# Designing a minibinder for a DUF669 domain-containing protein

The target, a DUF669 domain-containing protein or possibly one domain of it: MKNVNWGSVEESNFERVVPGGYICIISSVMDEEVKEYLKIEYDIAEGPLKDYYKNLYASKAFWGGSFIRSYKEAALGFFKSFLVALEKSNGNFRADAFNNEPQKLKRLLIGLVLGEEEYKANDGSIKKRLYVAEVRSVDSIRKGDYKVPELKKYQGNTKNETASSSGFHPIDESVEDEELPF

The starting minibinder, 67 residues long: QLSVRDLREKLYQFLESFEKKGISESQFYRFFREIDEANSVEELIRLYRRMVRELGLPFDEGIFRRQ

This is the structural model for those sequences.
């Protein structure tokens, strides 16, 4: 083994966004009108991970911080709660003045609770991704008034996912053919 | 056979039927995202099976029928 001056070698330090509560800023809003939702891109606005997604994008051309808010009928309550959280977080924004103008959301602060979930990647492997579990006011994040969800494990075993169902039980792991009734 | 587009819309409608049944915000948006991300009929069927399992509901083959 060659001589290495360990005192001159820097320890690799890679800070990553992990599950937790974050004070964020909305960087982009895209209105997917056909699907009736807003796609919202965000960045970390405060703390040691400030500008995390901006820096990641500069190096990898990939913006990893996003979530959606649906304005389909069934989701209007969740959408309203999002607007109220924005109002509580920004003195220059009112939920009742939103006027269905998505660009008004750009540059607003918001609290986000990030969780982690497993998913099946295209190659069949089980991988993890961050997701926005809850939207909160900035004040709620500062006070720690939130719970970080436990890792959501992937429940559909790959063996079960490859079979068609004829007599298949939804909760069983058996491999069976599935035939569409159409 | 239903198209990917048609089945995706049926799954959105199915998800919408649970607004008043106590589905959590995170569960709702997780399913919503998965419906949006699916790219095949097979993926959408597997997703429907998982949705009914997580929600404790029976599998209803009728959702896959044209009409």
């Amino acid at each position: 083994m060659k001589n290495v001056n360990w005192g001159s070698v820097e320890e690799s330090n890679f800070e990553r966004v992990v599950p937790g509560g974050y004070i964020c800023i909305i960087s982009s809003v895209m209105d997917e009108e056909v699907k009736e939702y807003l796609k919202i891109e965000y960045d970390i606005a405060e703390g040691p991970l400030k500008d995390y997604y901006k820096n990641l994008y500069a190096s990898k051309a990939f913006w990893g911080g996003s979530f959606i808010r649906s304005y389909k009928e069934a989701a209007l309550g969740f959408f309203k709660s999002f607007l109220v959280a924005l109002e509580k977080s920004n003195g220059n924004f009112r939920a009742d003045a939103f006027n269905n103008e998505p660009q008004k959301l750009k540059r607003l602060l918001i609290g986000l609770v990030l969780g982690e979930e497993e998913y099946k990647a295209n190659d069949g492997s089980i991988k993890k991704r961050l997701y926005v579990a809850e939207v909160r006011s900035v004040d709620s994040i500062r006070k720690g008034d939130y719970k970080v969800p436990e890792l959501k494990k992937y429940q559909g075993n790959t063996k079960n996912e490859t079979a068609s169902s004829s007599g298949f039980h939804p909760i069983d792991e058996s491999v069976e053919d599935e035939e569409l009734p159409f | 056979q239903l198209s990917v587009r048609d089945l995706r819309e049926k799954l959105y409608q199915f998800l919408e039927s649970f607004e008043k049944k106590g589905i959590s915000e995170s569960q709702f948006y997780r399913f919503f995202r998965e419906i949006d991300e699916a790219n095949s009929v097979e993926e959408l069927i597997r997703l429907y099976r998982r949705m009914v399992r997580e929600l404790g509901l029976p599998f209803d083959e009728g959702i896959f029928r044209r009409q």

The target site includes strands bearing Tyr37, Ile68 to Ser70, Glu117, Arg129 to Tyr131 and Ala133. Phe78 lies in a helix, while loops supply Lys35, Lys72, Ala74, Ala75 and the stretch around Tyr154.

All structures and binding effects here are model predictions, so experiments might show otherwise. Each variant is made from, and compared with, the best design so far, called the parent. Substitutions are always in the binder.

## Variant 1

What is the verdict on Gln1Trp, Leu2Phe and Phe59Trp? Neutral for predicted binding. The starting design has no reliably modelled binding position, and none of these enlarged loop residues finds a lasting partner on the target. The starting design remains the parent.

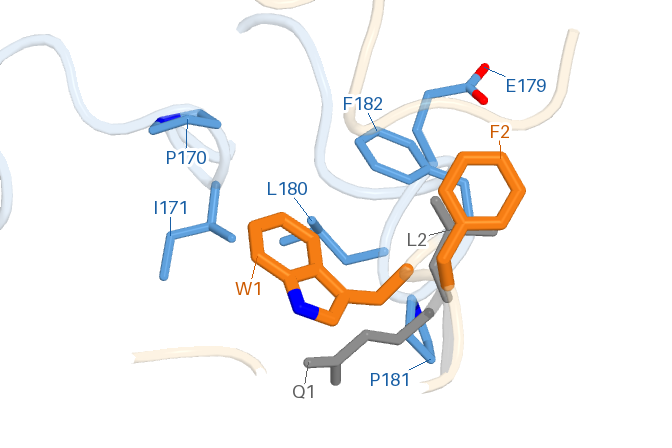
Gln1Trp and Leu2Phe near target Pro170, Ile171 and Glu179 to Phe182, with the old binder overlaid on the new pose, old side chains gray, new ones orange and target residues blue. Each close-up shows one of several predicted models, with close polar atoms joined by dashes; the text follows the consensus of the predictions, so the two can differ.

## Variant 2

With Glu37Arg and Arg65Gln, does the binder become less sticky? No, it is predicted to be about equally sticky, and the parent stays. In binder helix 2, Arg37 brings a positive charge close to the target's positive Arg129, an unpromising pairing. Binder Gln65, in helix 4, makes no consistent contact.

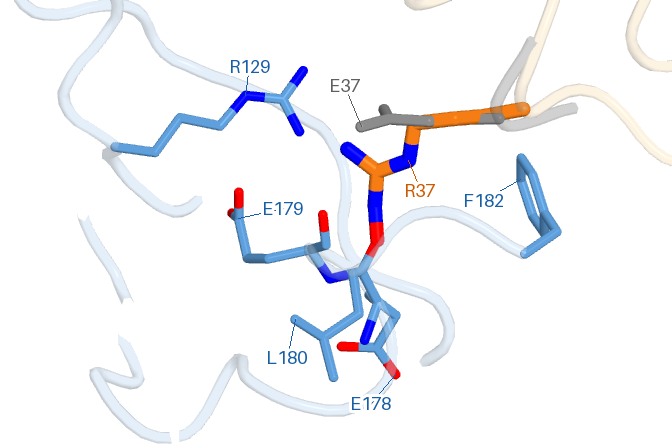
Glu37Arg with target Arg129, Glu178, Glu179, Leu180 and Phe182.

## Variant 3

Do Glu34Asn and Arg50Glu damage the interface? No, predicted binding benefits greatly, and both are carried forward.

In binder helix 2, Asn34 hydrogen-bonds to target Glu117 and Arg129. A neutral amide can donate to the acid and accept from the arginine, whereas the old glutamate may have been repelled by that acid. Binder Glu50, in helix 3, has no regular target partner. Asparagine is thus the likelier cause, although the two substitutions are not tested separately.

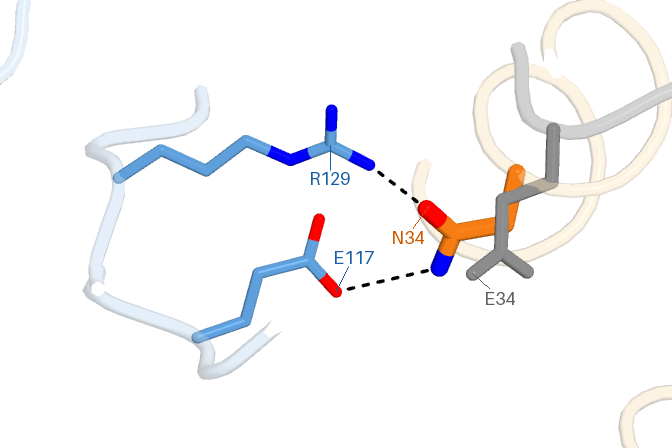
Glu34Asn with target Glu117 and Arg129.

## Variant 4

True or false: Tyr12Arg, Glu19Ile and Ile45Thr boost affinity? True, predicted affinity goes up, and this becomes the parent.

In a binder loop, Glu19 rests against target Ala74, while Ile19 also covers Ala75 and Phe78. Matching this nonpolar patch with a nonpolar side chain plausibly helps. Binder Arg12 sits near the like-charged target Lys35, and Thr45 gives up a faint contact with target Asn157. Elsewhere, binder Ser26 gains a hydrogen bond to the backbone of target Ala133, while binder Glu16 and Glu25 lose contacts, so the credit cannot be assigned to one change.

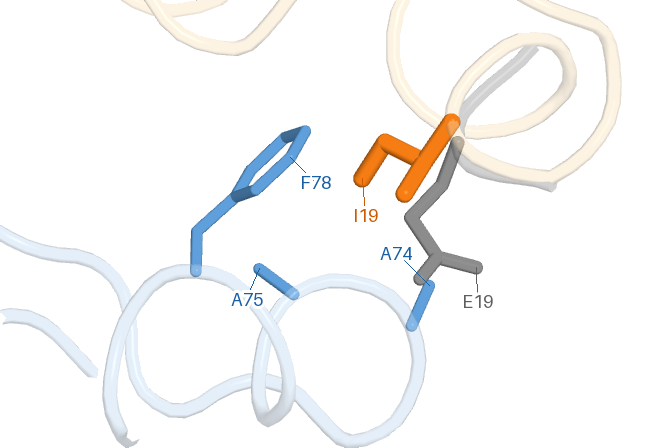
Glu19Ile with target Ala74, Ala75 and Phe78, the old binder overlaid on the new pose.

## Variant 5

What is the verdict on Arg30His, Glu42Asp and Arg46His? Detrimental to predicted binding, so they are dropped.

Binder Arg30 forms a salt bridge with target Glu117 and lies against Tyr131 and Lys152. Histidine, shorter and mostly neutral, trades the bridge for a hydrogen bond and loses the tyrosine. In helix 3, binder His46 keeps target Tyr154 but lets go of Gln155 and Gly156. Position 42 stays unengaged, and the binder shifts. Reduced reach and charge are a likely explanation.

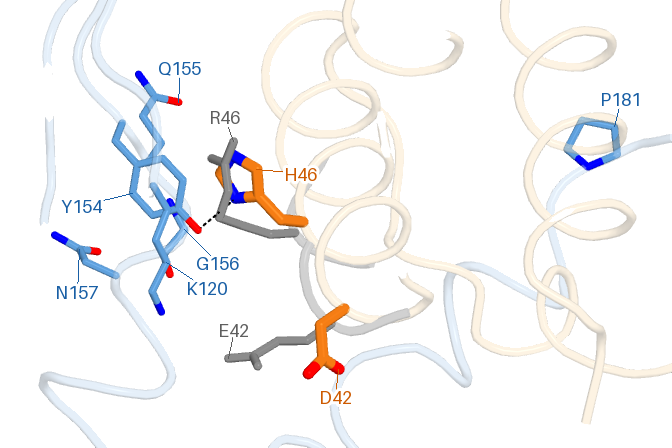
Arg46His and Glu42Asp with target Lys120 and Tyr154 to Asn157.

## Variant 6

With Ser26Leu, Arg46His and Pro58Leu, does the binder become less sticky? Yes, far less sticky in the prediction.

Binder Leu26 still touches target Ala133 but has no hydroxyl to bond with its backbone. Binder His46 merely leans on target Tyr154, without arginine's hydrogen bonds to that loop, and Leu58 finds no partner. The binder moves, and new packing on target Tyr37, Leu180 and Phe182 apparently cannot replace the lost polar contacts.

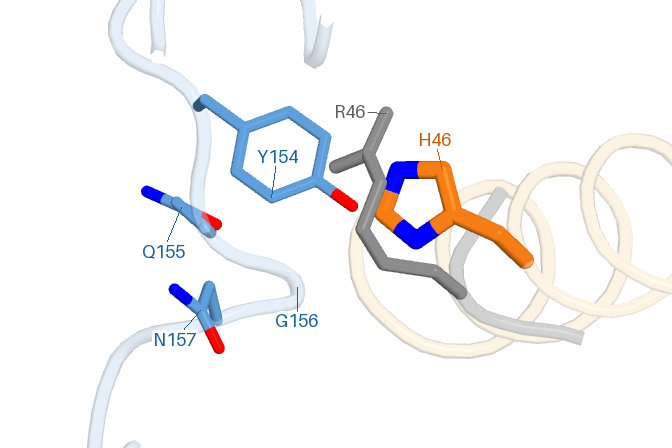
Arg46His with target Tyr154, Gln155, Gly156 and Asn157.

## Variant 7

Do Arg30His and Arg33Lys damage the interface? Yes, predicted binding suffers badly.

Binder His30 again lacks the salt bridge to target Glu117. Binder Lys33 remains near the like charge of target Arg129, but loses arginine's packing there and its hydrogen bond to the backbone of target Leu130. The binder shifts, and its Asn34 parts from target Glu117. Lysine preserves the charge here without reproducing the contacts.

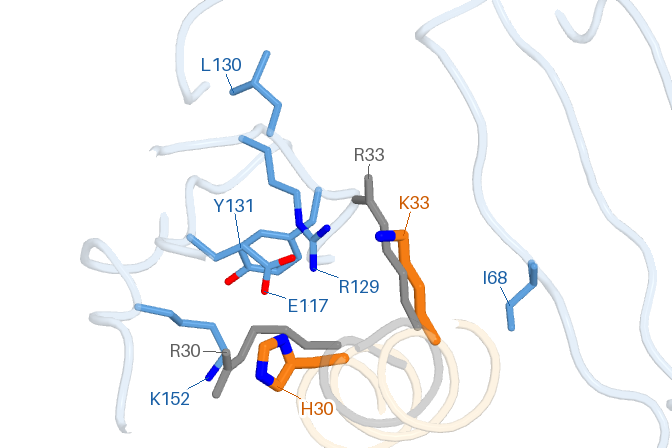
Arg33Lys and Arg30His with target Glu117, Arg129 to Tyr131 and Lys152.

## Variant 8

True or false: Glu16Asp, Arg33Ser and Glu37Asp boost affinity? False; predicted affinity stays about level, and the parent is retained.

Binder Asp16 preserves the salt bridge to target Lys72. Binder Ser33 only grazes target Ile68, and Asp37 loses the bridge to target Arg129. The binder's Arg33 and Glu37 therefore seem dispensable in this combination. Removing repulsion from target Arg129 may compensate, as may new packing between binder Asp36 and target Tyr37.

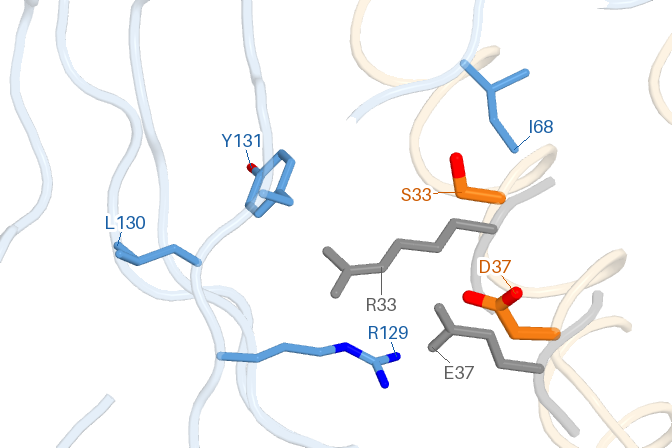
Arg33Ser and Glu37Asp with target Ile68 and Arg129 to Tyr131.

## Variant 9

What is the verdict on Arg53Thr and Phe59Met? Neutral in the prediction, and neither is kept. Threonine removes a hydrogen bond from binder helix 3 to target Gln155, and methionine removes a glancing loop contact with target Ile171. Neither contact appears to carry much weight.

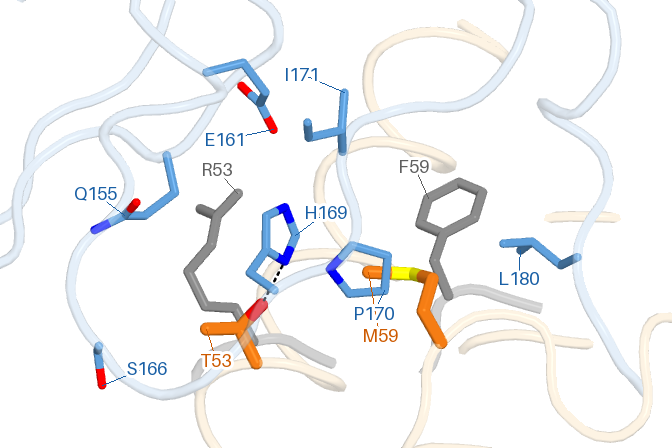
Arg53Thr and Phe59Met with target residues including Gln155, Glu161 and Ile171.

## Variant 10

With Asn34Glu and Arg46Gln, does the binder become less sticky? Yes, it is predicted to be much less sticky.

Binder Glu34 replaces asparagine's hydrogen bonds with a negative charge beside target Glu117. Binder Gln46 only skims target Gln155 to Asn157, a loop that arginine both packs against and bonds to. As the binder shifts, its Arg30 also loses target Glu117 and Tyr131. Repulsion and a looser hold on the loop could both contribute.

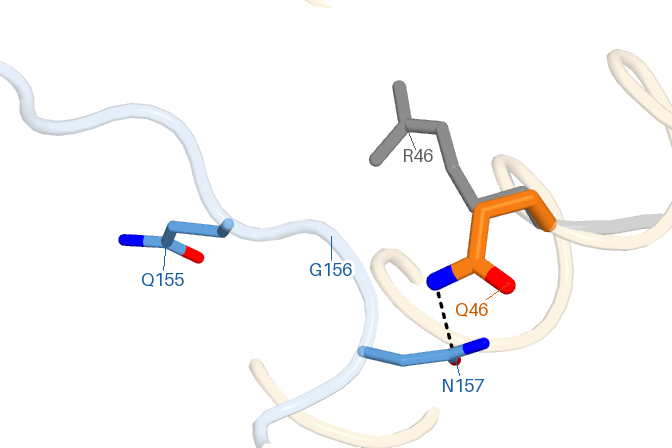
Arg46Gln with target Gln155 to Asn157, the old binder overlaid on the new pose.

## Variant 11

Do Phe18Met, Tyr29Asn and Arg33Leu damage the interface? Yes, binding is expected to suffer.

In helix 2, binder Tyr29 nestles against target Ile68, Arg69 and Phe78 and bonds to the Ser70 backbone. Asparagine instead hydrogen-bonds to target Arg69 and the Ala133 backbone. Binder Leu33 exchanges arginine's contacts for packing on target Ile68, Met18 makes no lasting contact, and the binder repositions. Lost aromatic packing is one candidate cause, but the other substitutions could equally be responsible.

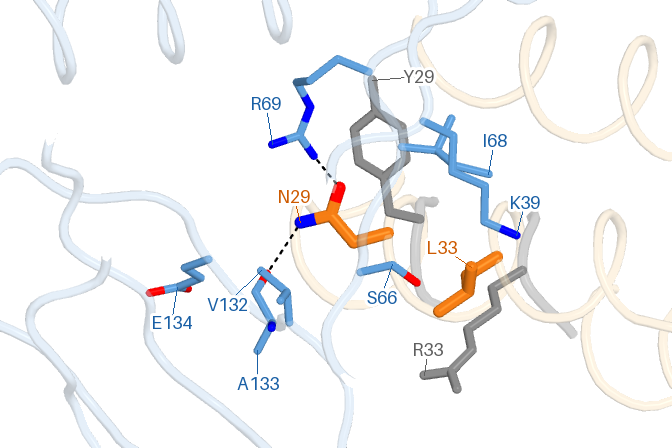
Tyr29Asn and Arg33Leu with target Ile68, Arg69 and Val132 to Glu134.

## Variant 12

True or false: Ile19Met, Glu25Leu and Arg33Glu boost affinity? False; predicted affinity falls sharply.

The binder can no longer be placed reliably, so only the old contacts offer clues. In the parent, Ile19 and Glu25 both touch target Phe78, Glu25 pairs with target Arg69, and Arg33 bonds to target Leu130. Leucine cannot form that salt bridge, and disturbing all these positions together may be too much.

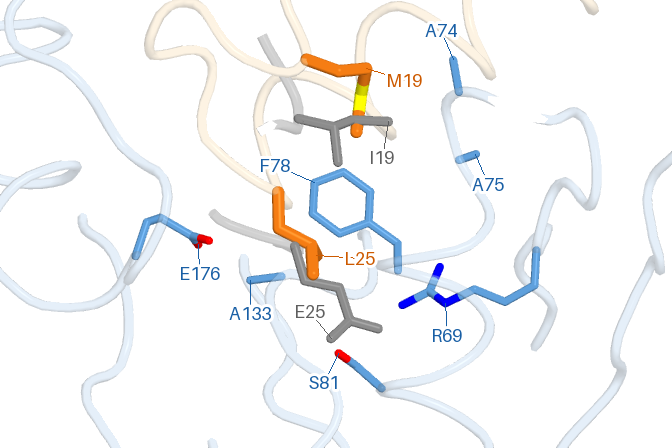
Ile19Met and Glu25Leu with target Arg69, Ala74, Ala75, Phe78 and Ser81.

## Variant 13

What is the verdict on Glu37His and Glu61Trp? Neutral for computed binding, so the parent stands.

Binder His37 gives up the salt bridge to target Arg129. In helix 4, Trp61 removes a negative charge near target Glu179 and lies against target Leu180 and Pro181. The binder shifts, and these gains and losses may cancel or simply matter little.

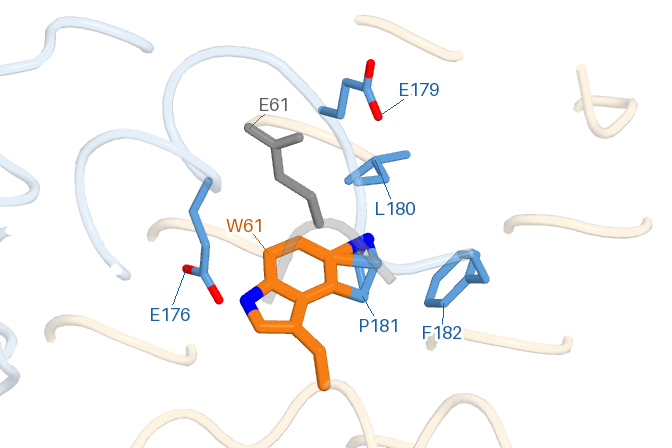
Glu61Trp with target Glu176 and Glu179 to Phe182, the old binder overlaid on the new pose.

## Variant 14

With Tyr29Asn and Arg53Glu, does the binder become less sticky? No, it is modelled as about equally sticky, and neither is adopted.

Binder Asn29 again swaps ring packing for hydrogen bonds to target Arg69 and Ala133, while Glu53 just brushes target Gln155. The new bonds may compensate for the ring. This suggests that the decline in variant 11 involves Phe18Met or Arg33Leu rather than Tyr29Asn alone.

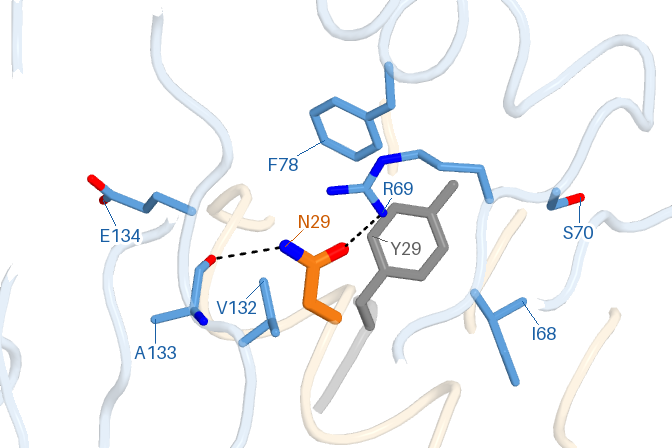
Tyr29Asn with target Ile68 to Ser70, Phe78 and Ala133.

## Variant 15

Do Ile19Ala and Glu61Thr damage the interface? No, predicted binding holds, and the parent is unchanged.

Binder Ala19 reaches target Ala74 but no longer Ala75 or Phe78. Binder Thr61 removes the like charge near target Glu179. That relief may offset the lost packing, or position 19 may depend more on being nonpolar than on being large.

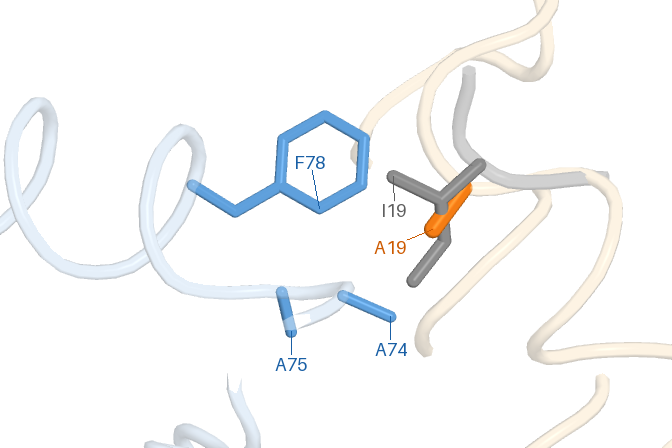
Ile19Ala with target Ala74, Ala75 and Phe78.

## Variant 16

True or false: Tyr29Asp and Glu61Pro boost affinity? False; predicted affinity drops steeply, and no dependable binding position emerges. Aspartate puts a charge where the binder's tyrosine meets nonpolar target Ile68 and Phe78, while proline may disturb binder helix 4. Either could explain the loss.

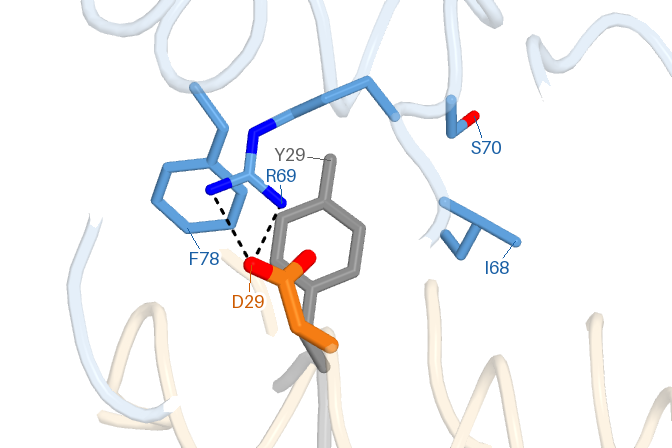
Tyr29Asp with target Ile68, Arg69, Ser70 and Phe78.

## Variant 17

What is the verdict on Glu16Tyr and Phe64Leu? Beneficial for predicted binding, and both pass into the new parent.

In helix 1, binder Glu16 offers a salt bridge to target Lys72. Tyrosine instead spreads across target Ser70, Lys72, Ala74 and Ala75 and hydrogen-bonds to the serine. Binder Asp36 also gains packing on target Tyr37. The broad ring with its polar tip probably suits this patch better, although Leu64, which has no persistent target contact, could help indirectly.

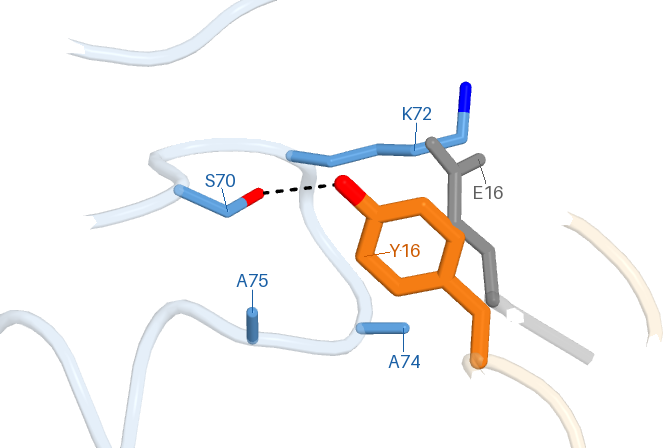
Glu16Tyr with target Ser70, Lys72, Ala74 and Ala75.

## Variant 18

With Tyr29Asp and Val41Leu, does the binder become less sticky? Yes, far less so in the prediction, and both are discarded.

Binder Asp29 forms a salt bridge with target Arg69 but loses tyrosine's packing and backbone hydrogen bond. Binder Glu37 also loses its bridge to target Arg129, while position 41 remains unengaged. The new ion pair probably cannot repay the cost of placing a charge among nonpolar neighbours, consistent with variant 16.

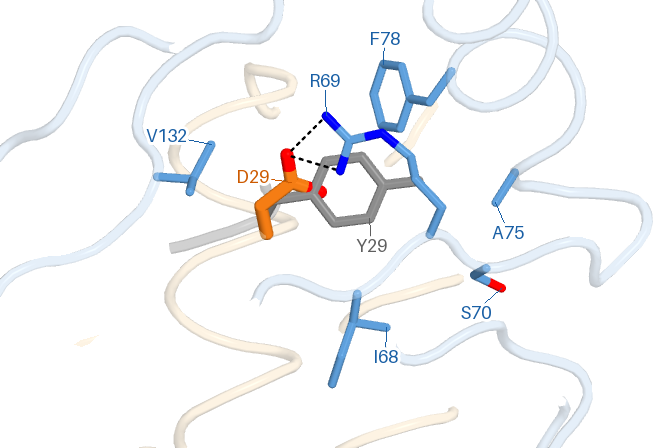
Tyr29Asp with target Ile68 to Ser70, Ala75, Phe78 and Val132.

## The resulting design

Variant 17 is the best overall, with far better predicted binding than the start and a confidently modelled interface. It carries Tyr12Arg, Glu16Tyr, Glu19Ile, Glu34Asn, Ile45Thr, Arg50Glu and Phe64Leu.

Its sequence: QLSVRDLREKLRQFLYSFIKKGISESQFYRFFRNIDEANSVEELTRLYREMVRELGLPFDEGILRRQ

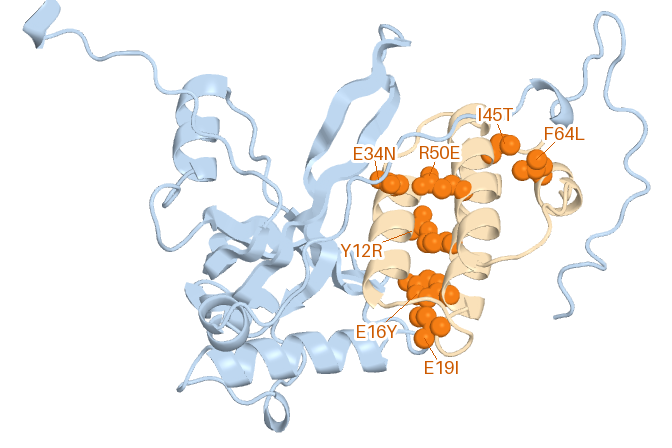
The final complex, with the target pale blue, the binder pale orange and side chains that differ from the start as orange spheres.

## What this target wants from a binder

Because substitutions arrive in groups, these preferences are inferences. Around target Glu117 and Arg129, the predictions favor arginine at binder position 30 for a salt bridge and a neutral amide at 34 for hydrogen bonds. Along target Tyr154 to Asn157, they favor the long arginine at binder position 46.

Across target Ile68 to Phe78, they favor tyrosine at binder position 16, a nonpolar residue at 19 and tyrosine at 29, where asparagine can also be tolerated. Binder Glu25, paired with target Arg69, may be worth keeping. Binder positions 37, 53, 59 and 61 look more permissive, while at 33 only serine replaces arginine in a variant that holds level.

The predictions argue against acids at binder positions 29 and 34, shorter replacements for Arg30 or Arg46, and possibly losing the Ser26 hydroxyl. Extra nonpolar contact with the target's C-terminal residues brings no evident gain.